Shaping a nanobody against a bacterial DUF6265 protein

We start with a nanobody whose three binding loops rest across strands and loops of our target, a bacterial DUF6265 domain-containing protein. All structures and outcomes here come from computational prediction, and real binding may differ.

The target: MIVLLSAVNACTESKIDNFSFLEGIWKVENKELYESWEKTDSVTLSGSGYKMVNGKKMIHEQLTLTFTDSSVIYAAQVMDQNEGKAIPFTLNSSEKDVISFENPKHDFPQKIQYNQVHADTLLVNVLGSDNKGFSLKLIRVHR

The starting nanobody: QVQLQESGGGLVQPGGSLRLSCAASGTGSVILFLGWYRQAPGKERELVASISIVGDANYAESVEGRFTISRDNVKNTLYLQMNSLKPEDTAMYYCRDGMRGSWGQGTQVTVSS

Computed backbone of the complex, before any changes:
Amino acid sequence: MIVLLSAVNACTESKIDNFSFLEGIWKVENKELYESWEKTDSVTLSGSGYKMVNGKKMIHEQLTLTFTDSSVIYAAQVMDQNEGKAIPFTLNSSEKDVISFENPKHDFPQKIQYNQVHADTLLVNVLGSDNKGFSLKLIRVHR
Amino acid sequence: QVQLQESGGGLVQPGGSLRLSCAASGTGSVILFLGWYRQAPGKERELVASISIVGDANYAESVEGRFTISRDNVKNTLYLQMNSLKPEDTAMYYCRDGMRGSWGQGTQVTVSS
């Protein structure tokens, strides 16, 4: 049966196209804090969070979105002096109002959510238990 | 590696005030989310207040209106102004870098007549 393999590949490629809006450079409103994303292969978006200080990029977070047969995994690696481990968050496909990546076993955050409120505006929610946490408003940087 | 050091704890009478400080050192890295937690003897550690790099603050219901969290992004220092203290506020208070999961050593607050 060849149909099963073909369906799996088509499903994975369709999922990544739904996230193409993330590609580009985004700036936190009123801060020199940035998040950028690019497609690095057919199943991966790669991103970073960084600060601009005197024209120098200082990366504080490495990000990936990986599209598998059964899931979409958002992995966040927070940079420190030695090395932070990447923490995985799984897309909650049952959530219809916002893109929600979740790890209920992590103490904070447990949810990282992306809501494109306008073509050039993202609201990023970083939430712990009881949906408490913080939000960042990101504005697309046009070049 | 980020290092966190709390200070400002002590013994105070009910109704009194204390101001806690947490100094963050070790790197010039961005700290997106900072929080104060407390742990009373025999209880689990609980969130007291948190604040983001853009100034969004959250409070536990038990401290709302009495405690004020703030941060100085230049000094990389977190503060907790604690007013109208009650005996149930007695606990070890900890500073936390929420994104990195790093903890300070804690500072003791004791509210007793």
């Amino acid at each position: 049966m060849i149909v099963l393999l073909s369906a799996v590949n088509a499903c994975t490629e369709s999922k990544i196209d739904n996230f193409s809006f993330l590609e580009g450079i985004w700036k936190v409103e009123n801060k020199e804090l940035y998040e950028s994303w690019e497609k690095t292969d057919s199943v991966t978006l790669s991103g970073s969070g960084y600060k601009m200080v005197n024209g120098k990029k200082m990366i504080h977070e490495q990000l990936t979105l990986t599209f598998t047969d059964s899931s979409v995994i958002y992995a966040a690696q927070v940079m420190d002096q030695n090395e932070g481990k990447a923490i995985p968050f799984t897309l909650n496909s049952s959530e219809k109002d916002v893109i929600s990546f979740e790890n209920p076993k992590h103490d904070f955050p447990q949810k990282i959510q992306y809501n494109q409120v306008h073509a050039d505006t993202l609201l990023v929610n970083v939430l712990g238990s009881d949906n408490k946490g913080f939000s960042l408003k990101l504005i697309r940087v046009h070049r | 590696q980020v290092q966190l050091q709390e200070s400002g704890g002590g013994l105070v009478q009910p109704g009194g005030s204390l101001r806690l400080s947490c100094a963050a050192s070790g790197t010039g890295s961005v700290i997106l989310f900072l929080g104060w937690y407390r742990q009373a003897p025999g209880k689990e550690r609980e969130l007291v207040a948190s604040i983001s790099i853009v100034g969004d603050a959250n409070y536990a219901e038990s401290v709302e209106g009495r405690f004020t969290i703030s941060r100085d992004n230049v000094k990389n220092t977190l503060y907790l102004q604690m007013n109208s203290l009650k005996p149930e506020d007695t606990a070890m208070y900890y500073c936390r870098d929420g994104m990195r999961g790093s903890w300070g050593q804690g500072t003791q607050v004791t509210v007793s007549s």

Numbering runs sequentially along each chain. The binder's CDR1 places Val30 against the target's Leu33, Lys51 and His60, and Phe33 against Phe108, Gly133 and Phe134. CDR2 also meets target Phe134, while in CDR3, Met99 lies on a hydrophobic patch and Arg96 pairs with target Asp107. This is our first working design.

1. We make S29L in CDR1 and G98I in CDR3, where the old residues graze target Met79 and Phe108, respectively. This mutant should bind less avidly than the working design. Ile98 settles against Phe108, but the binder's Phe33 and Met99 lose that ring, and Leu29 only brushes target Lys51 and Asp80. The added bulk may rearrange the packing without improving it.

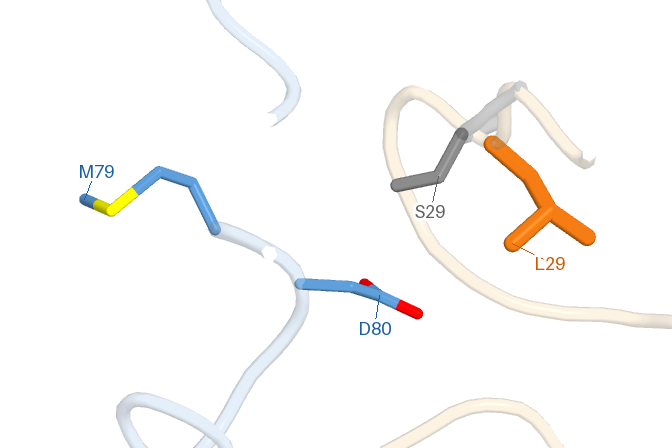
S29L near target Met79 and Asp80, with the old side chain gray, the new one orange and target residues blue. The close-ups each come from a single predicted structure, whose polar contacts are dashed; the text goes by what most predictions agree on, which may be fewer bonds.

2. F33W enlarges the ring on target Phe108, Gly133 and Phe134, and R100L replaces the CDR3 arginine on target Val78. Predicted association is disfavored relative to the working design. Leu100 keeps Val78 and adds a backbone hydrogen bond to Gln81, but Trp33 loses Gly133, and the binder's Met99 leaves Phe108, Val126 and Phe134. Perhaps tryptophan crowds this patch.

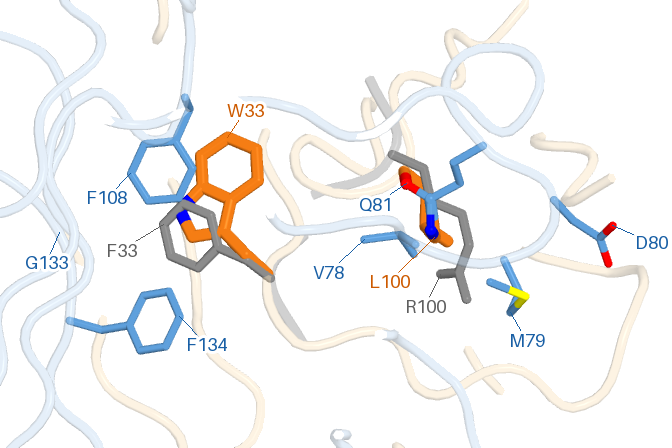
R100L and F33W with target Val78, Gln81, Phe108 and Phe134.

3. F33L removes that same ring, while S52Y, V54I and D56Y enlarge CDR2. There, Ser52 meets target Phe134, Val54 meets Lys31 and Leu136, and Asp56 skims Ser135. The variant shows a large loss in predicted affinity. No reliable binding arrangement emerges, so we can only suspect the missing ring or a crowded CDR2.

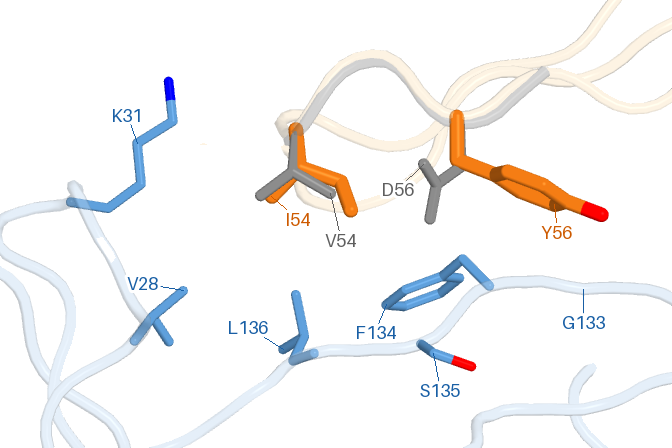
V54I and D56Y laid onto the earlier design's pose, near target Lys31, Ser135 and Leu136.

4. Now come G26E, at a CDR1 position with no lasting contact, R96Y, at the salt bridge to target Asp107, and G98S, beside target Phe108. This form is expected to perform far worse than the working design, and its placement is uncertain. Tyrosine cannot supply arginine's positive charge, which is one plausible cause.

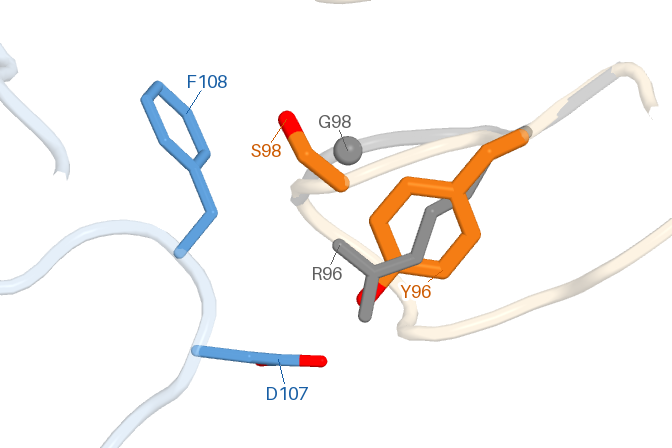
G98S and R96Y laid onto the earlier design's pose, near target Asp107 and Phe108.

5. F33Y adds a hydroxyl to the ring on target Phe108, Gly133 and Phe134, and S52A removes one from the serine on Phe134. Interaction with the target should be essentially unaffected. Both new residues keep their partners, suggesting that ring shape matters at 33 and that 52 can do without its hydroxyl. We retain the starting design.

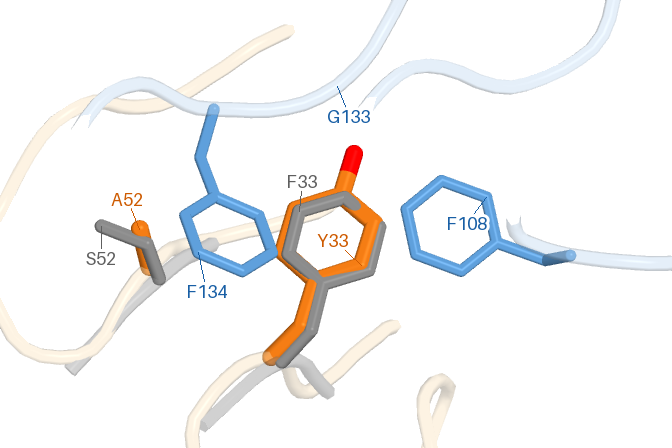
F33Y and S52A with target Phe108, Gly133 and Phe134.

6. We combine F33Y with G28D and G98I. Phe33 lies on the target's aromatic patch, Gly28 has no stable partner, and Gly98 just reaches target Phe108. In predicted binding, the advantage goes to the variant, and all three changes carry forward. Asp28 makes a backbone hydrogen bond to target Lys51, Tyr33 rests on Val126 and Phe134, and Ile98 covers Phe108. An acid beside that lysine may help, though it is not tested alone. The binder's Met99 sheds contacts as in variant 2, so that loss need not be decisive.

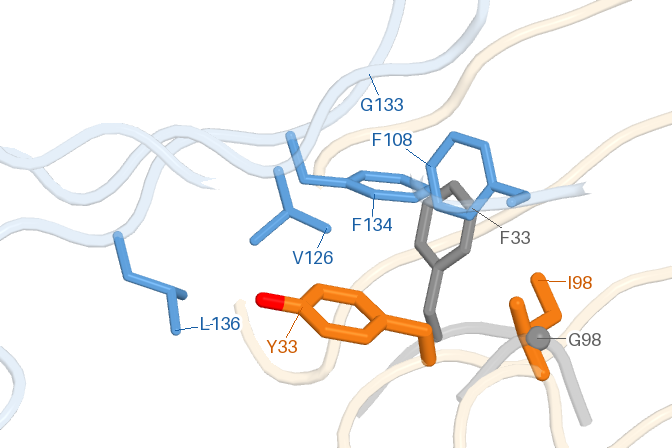
F33Y and G98I with target Phe108, Val126 and Phe134.

7. In CDR2, I53R replaces an isoleucine on target Leu33, and D56E lengthens an acid that skims Phe134 and Ser135. This mutant should bind less avidly than the working design. Arg53 still meets Leu33, and Glu56 gains packing on Phe134 and a hydrogen bond to Ser135's backbone. However, the binder's Asp28 loses its bond to Lys51, and Val30 loses Leu33. A charge beside that hydrophobic residue may unsettle CDR1.

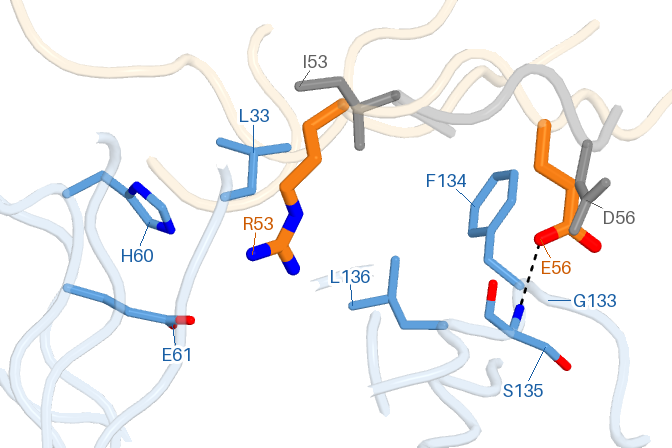
I53R and D56E with target Leu33, Phe134 and Ser135.

8. Next are S29L, D56I, A57T and I98F. Ser29 now hydrogen-bonds to target Asp80, Asp56 brushes Phe134 and Ser135, Ala57 in CDR2 has no regular partner, and Ile98 rests on Phe108. Modelled association is strongly disfavored relative to the working design. With no dependable pose, we cannot trace the cause, though lost polarity at 56 and a ring at 98 are candidates.

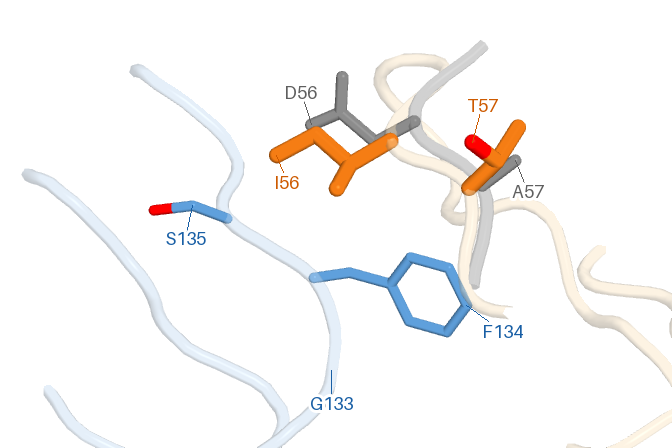
D56I and A57T laid onto the earlier design's pose, near target Gly133, Phe134 and Ser135.

9. T27L removes a CDR1 hydrogen bond to target Asp80, and S50G removes a CDR2 side chain touching target Phe134. The result is a large gain in predicted affinity, and both changes join the working design. Neither new residue holds a lasting contact. Instead, the binder's Leu32 meets Phe134, and Tyr33 trades Val126 for Phe108 and Gly133. The benefit may be indirect, through how CDR1 sits.

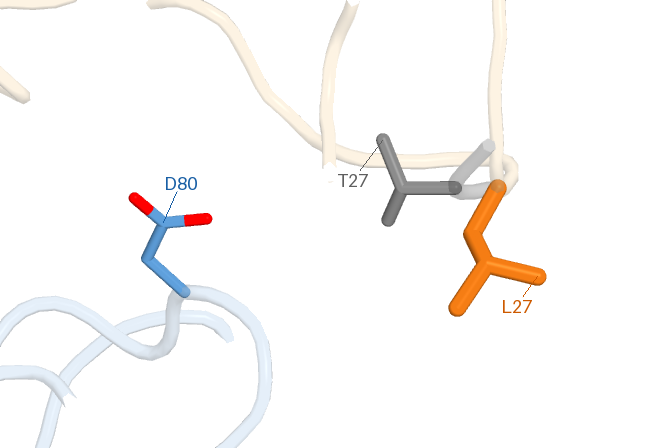
T27L near target Asp80.

10. L27T reverses the change at 27, where leucine has no steady partner, and V30P replaces the valine on target Leu33, Lys51 and His60. This form is expected to perform on a par with the working design, which stays. Thr27 regains Asp80, while Pro30 keeps Leu33 and His60 but loses Lys51. Proline seems to fit, and leucine at 27 may be dispensable, unless the effects cancel.

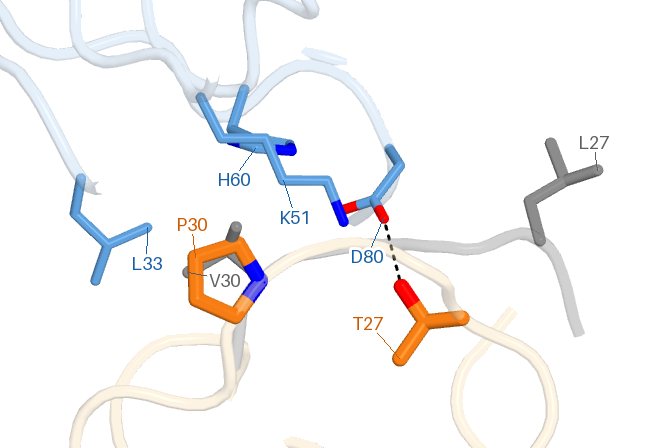
V30P and L27T with target Leu33, Lys51, His60 and Asp80.

11. S29V changes a serine now grazing target Lys51, and S52G strips the side chain from the serine on target Phe134. Interaction should be strongly disfavored, and no convincing pose appears. Since alanine at 52 is tolerated, glycine may remove useful packing or loosen the loop, but the branched valine could also be responsible.

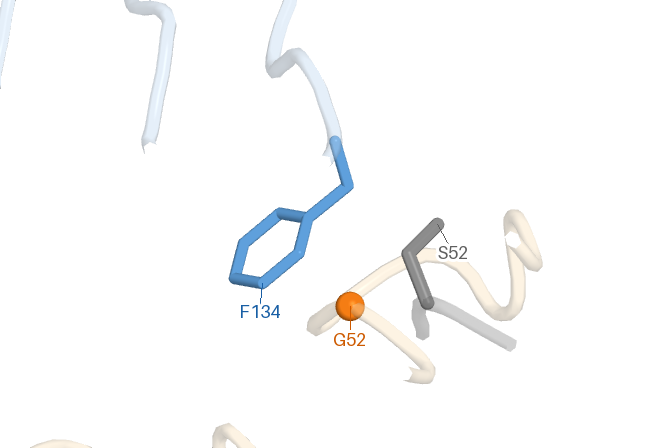
S52G laid onto the earlier design's pose, near target Phe134.

12. Here we make D28T, L32F, Y33I and I98M. Asp28 now forms a salt bridge with target Lys51, Leu32 touches Phe134, Tyr33 spans Phe108, Gly133 and Phe134, and Ile98 meets Phe108. In predicted binding, the working design has a large advantage. The binder shifts: Thr28 meets His60, Phe32 meets Leu136, and Ile33 loses Gly133, although Met98 keeps Phe108. The binder's Asn58 also loses its hydrogen bond to Gly133's backbone. Giving up both the charge pair and the ring at 33 probably loosens the fit.

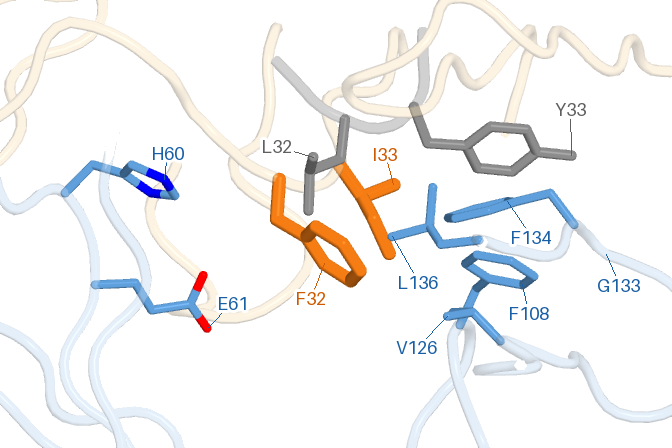
Y33I and L32F with target His60, Phe108, Phe134 and Leu136.

13. L32F enlarges the leucine on target Phe134, and D56Q neutralizes the acid skimming Ser135. This mutant should bind about as well as the working design, which we keep. Phe32 reaches His60, Phe134 and Leu136, and Gln56 hydrogen-bonds to Ser135's backbone, while the binder's Arg100 loses its bond to Met79's backbone. Extra contacts, then, need not improve the prediction.

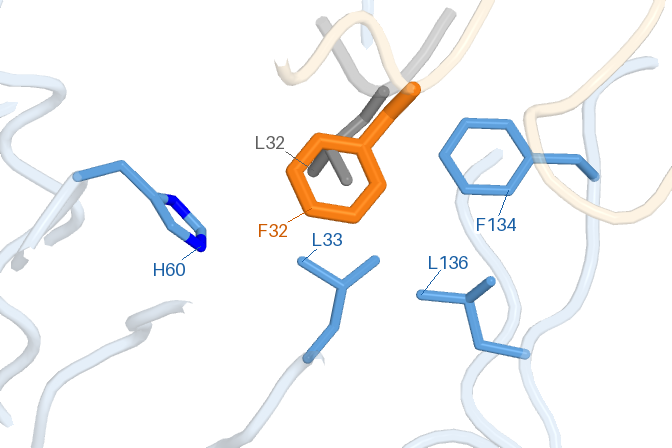
L32F with target His60, Phe134 and Leu136.

14. We try L32Y, Y33K, R96V and I98Y. Leu32 and Tyr33 share target Phe134, Tyr33 and Ile98 share Phe108, and Arg96 pairs with Asp107. Predicted association is heavily disfavored relative to the working design, with no trustworthy placement. A lysine on the hydrophobic patch and a missing salt bridge are both plausible reasons.

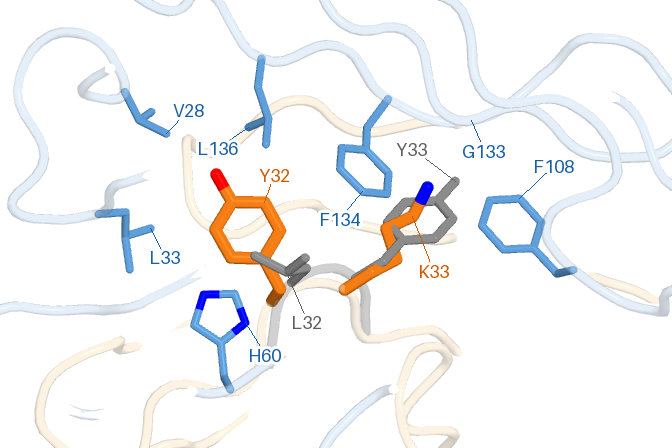
L32Y and Y33K laid onto the earlier design's pose, near target His60, Phe108 and Phe134.

15. We combine S29L, V30P, G50S and A57T. Ser29 grazes target Lys51, Val30 meets Leu33, Lys51 and His60, and neither Gly50 nor Ala57 has a stable contact. The variant shows a gain in predicted affinity, and all four changes are kept. Leu29 now nestles against target Met58, His60 and Met79, Pro30 retains the valine's partners, and Ser50 and Thr57 remain without steady ones. S29L also appears in variants 1 and 8, so context seems to matter: perhaps the remodelled loop now points leucine toward the methionines.

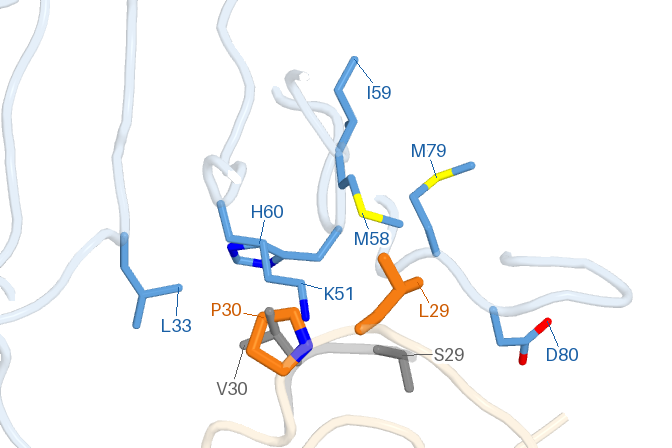
V30P and S29L with target Leu33, Lys51, Met58, His60 and Met79.

Variant 15 is the best design overall, with a confidently modelled interface and far better predicted binding than the start. It carries T27L, G28D, S29L, V30P, F33Y, A57T and G98I, with serine restored at 50.

The final nanobody: QVQLQESGGGLVQPGGSLRLSCAASGLDLPILYLGWYRQAPGKERELVASISIVGDTNYAESVEGRFTISRDNVKNTLYLQMNSLKPEDTAMYYCRDIMRGSWGQGTQVTVSS

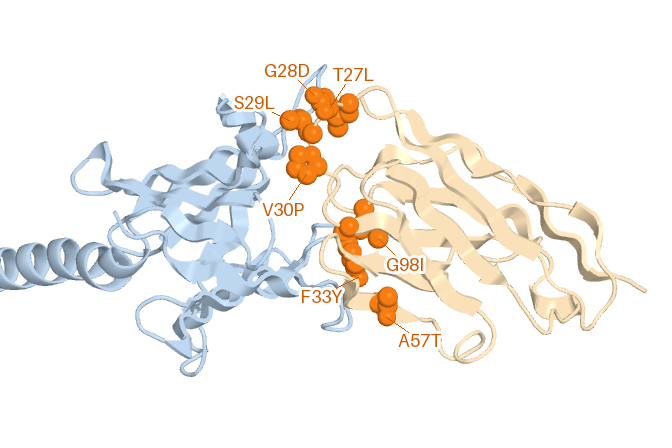
The final complex, with the target pale blue, the binder pale orange and side chains that differ from the start as orange spheres.

So what does this target want? The predictions favor hydrophobic cover for its Phe108, Val126 and Phe134, supplied by tyrosine or phenylalanine at binder position 33, together with Ile98 and Met99. They favor complementary charges, with binder Arg96 facing target Asp107 and binder Asp28 facing target Lys51. In CDR1, valine or proline at 30 suits target Leu33 and His60, and leucine at 29 can reach the methionines in the right loop context. In CDR2, the preference is for serine or alanine at 52, hydrophobic residues at 53 and 54, and polar ones at 56 and 58 that can bond to the target's backbone.

The predictions argue against a nonaromatic residue or tryptophan at binder position 33, losing Arg96, glycine or tyrosine at 52, arginine at 53, and a ring at 98. Each of these comes bundled with other changes, so treat them as cautions rather than isolated causes.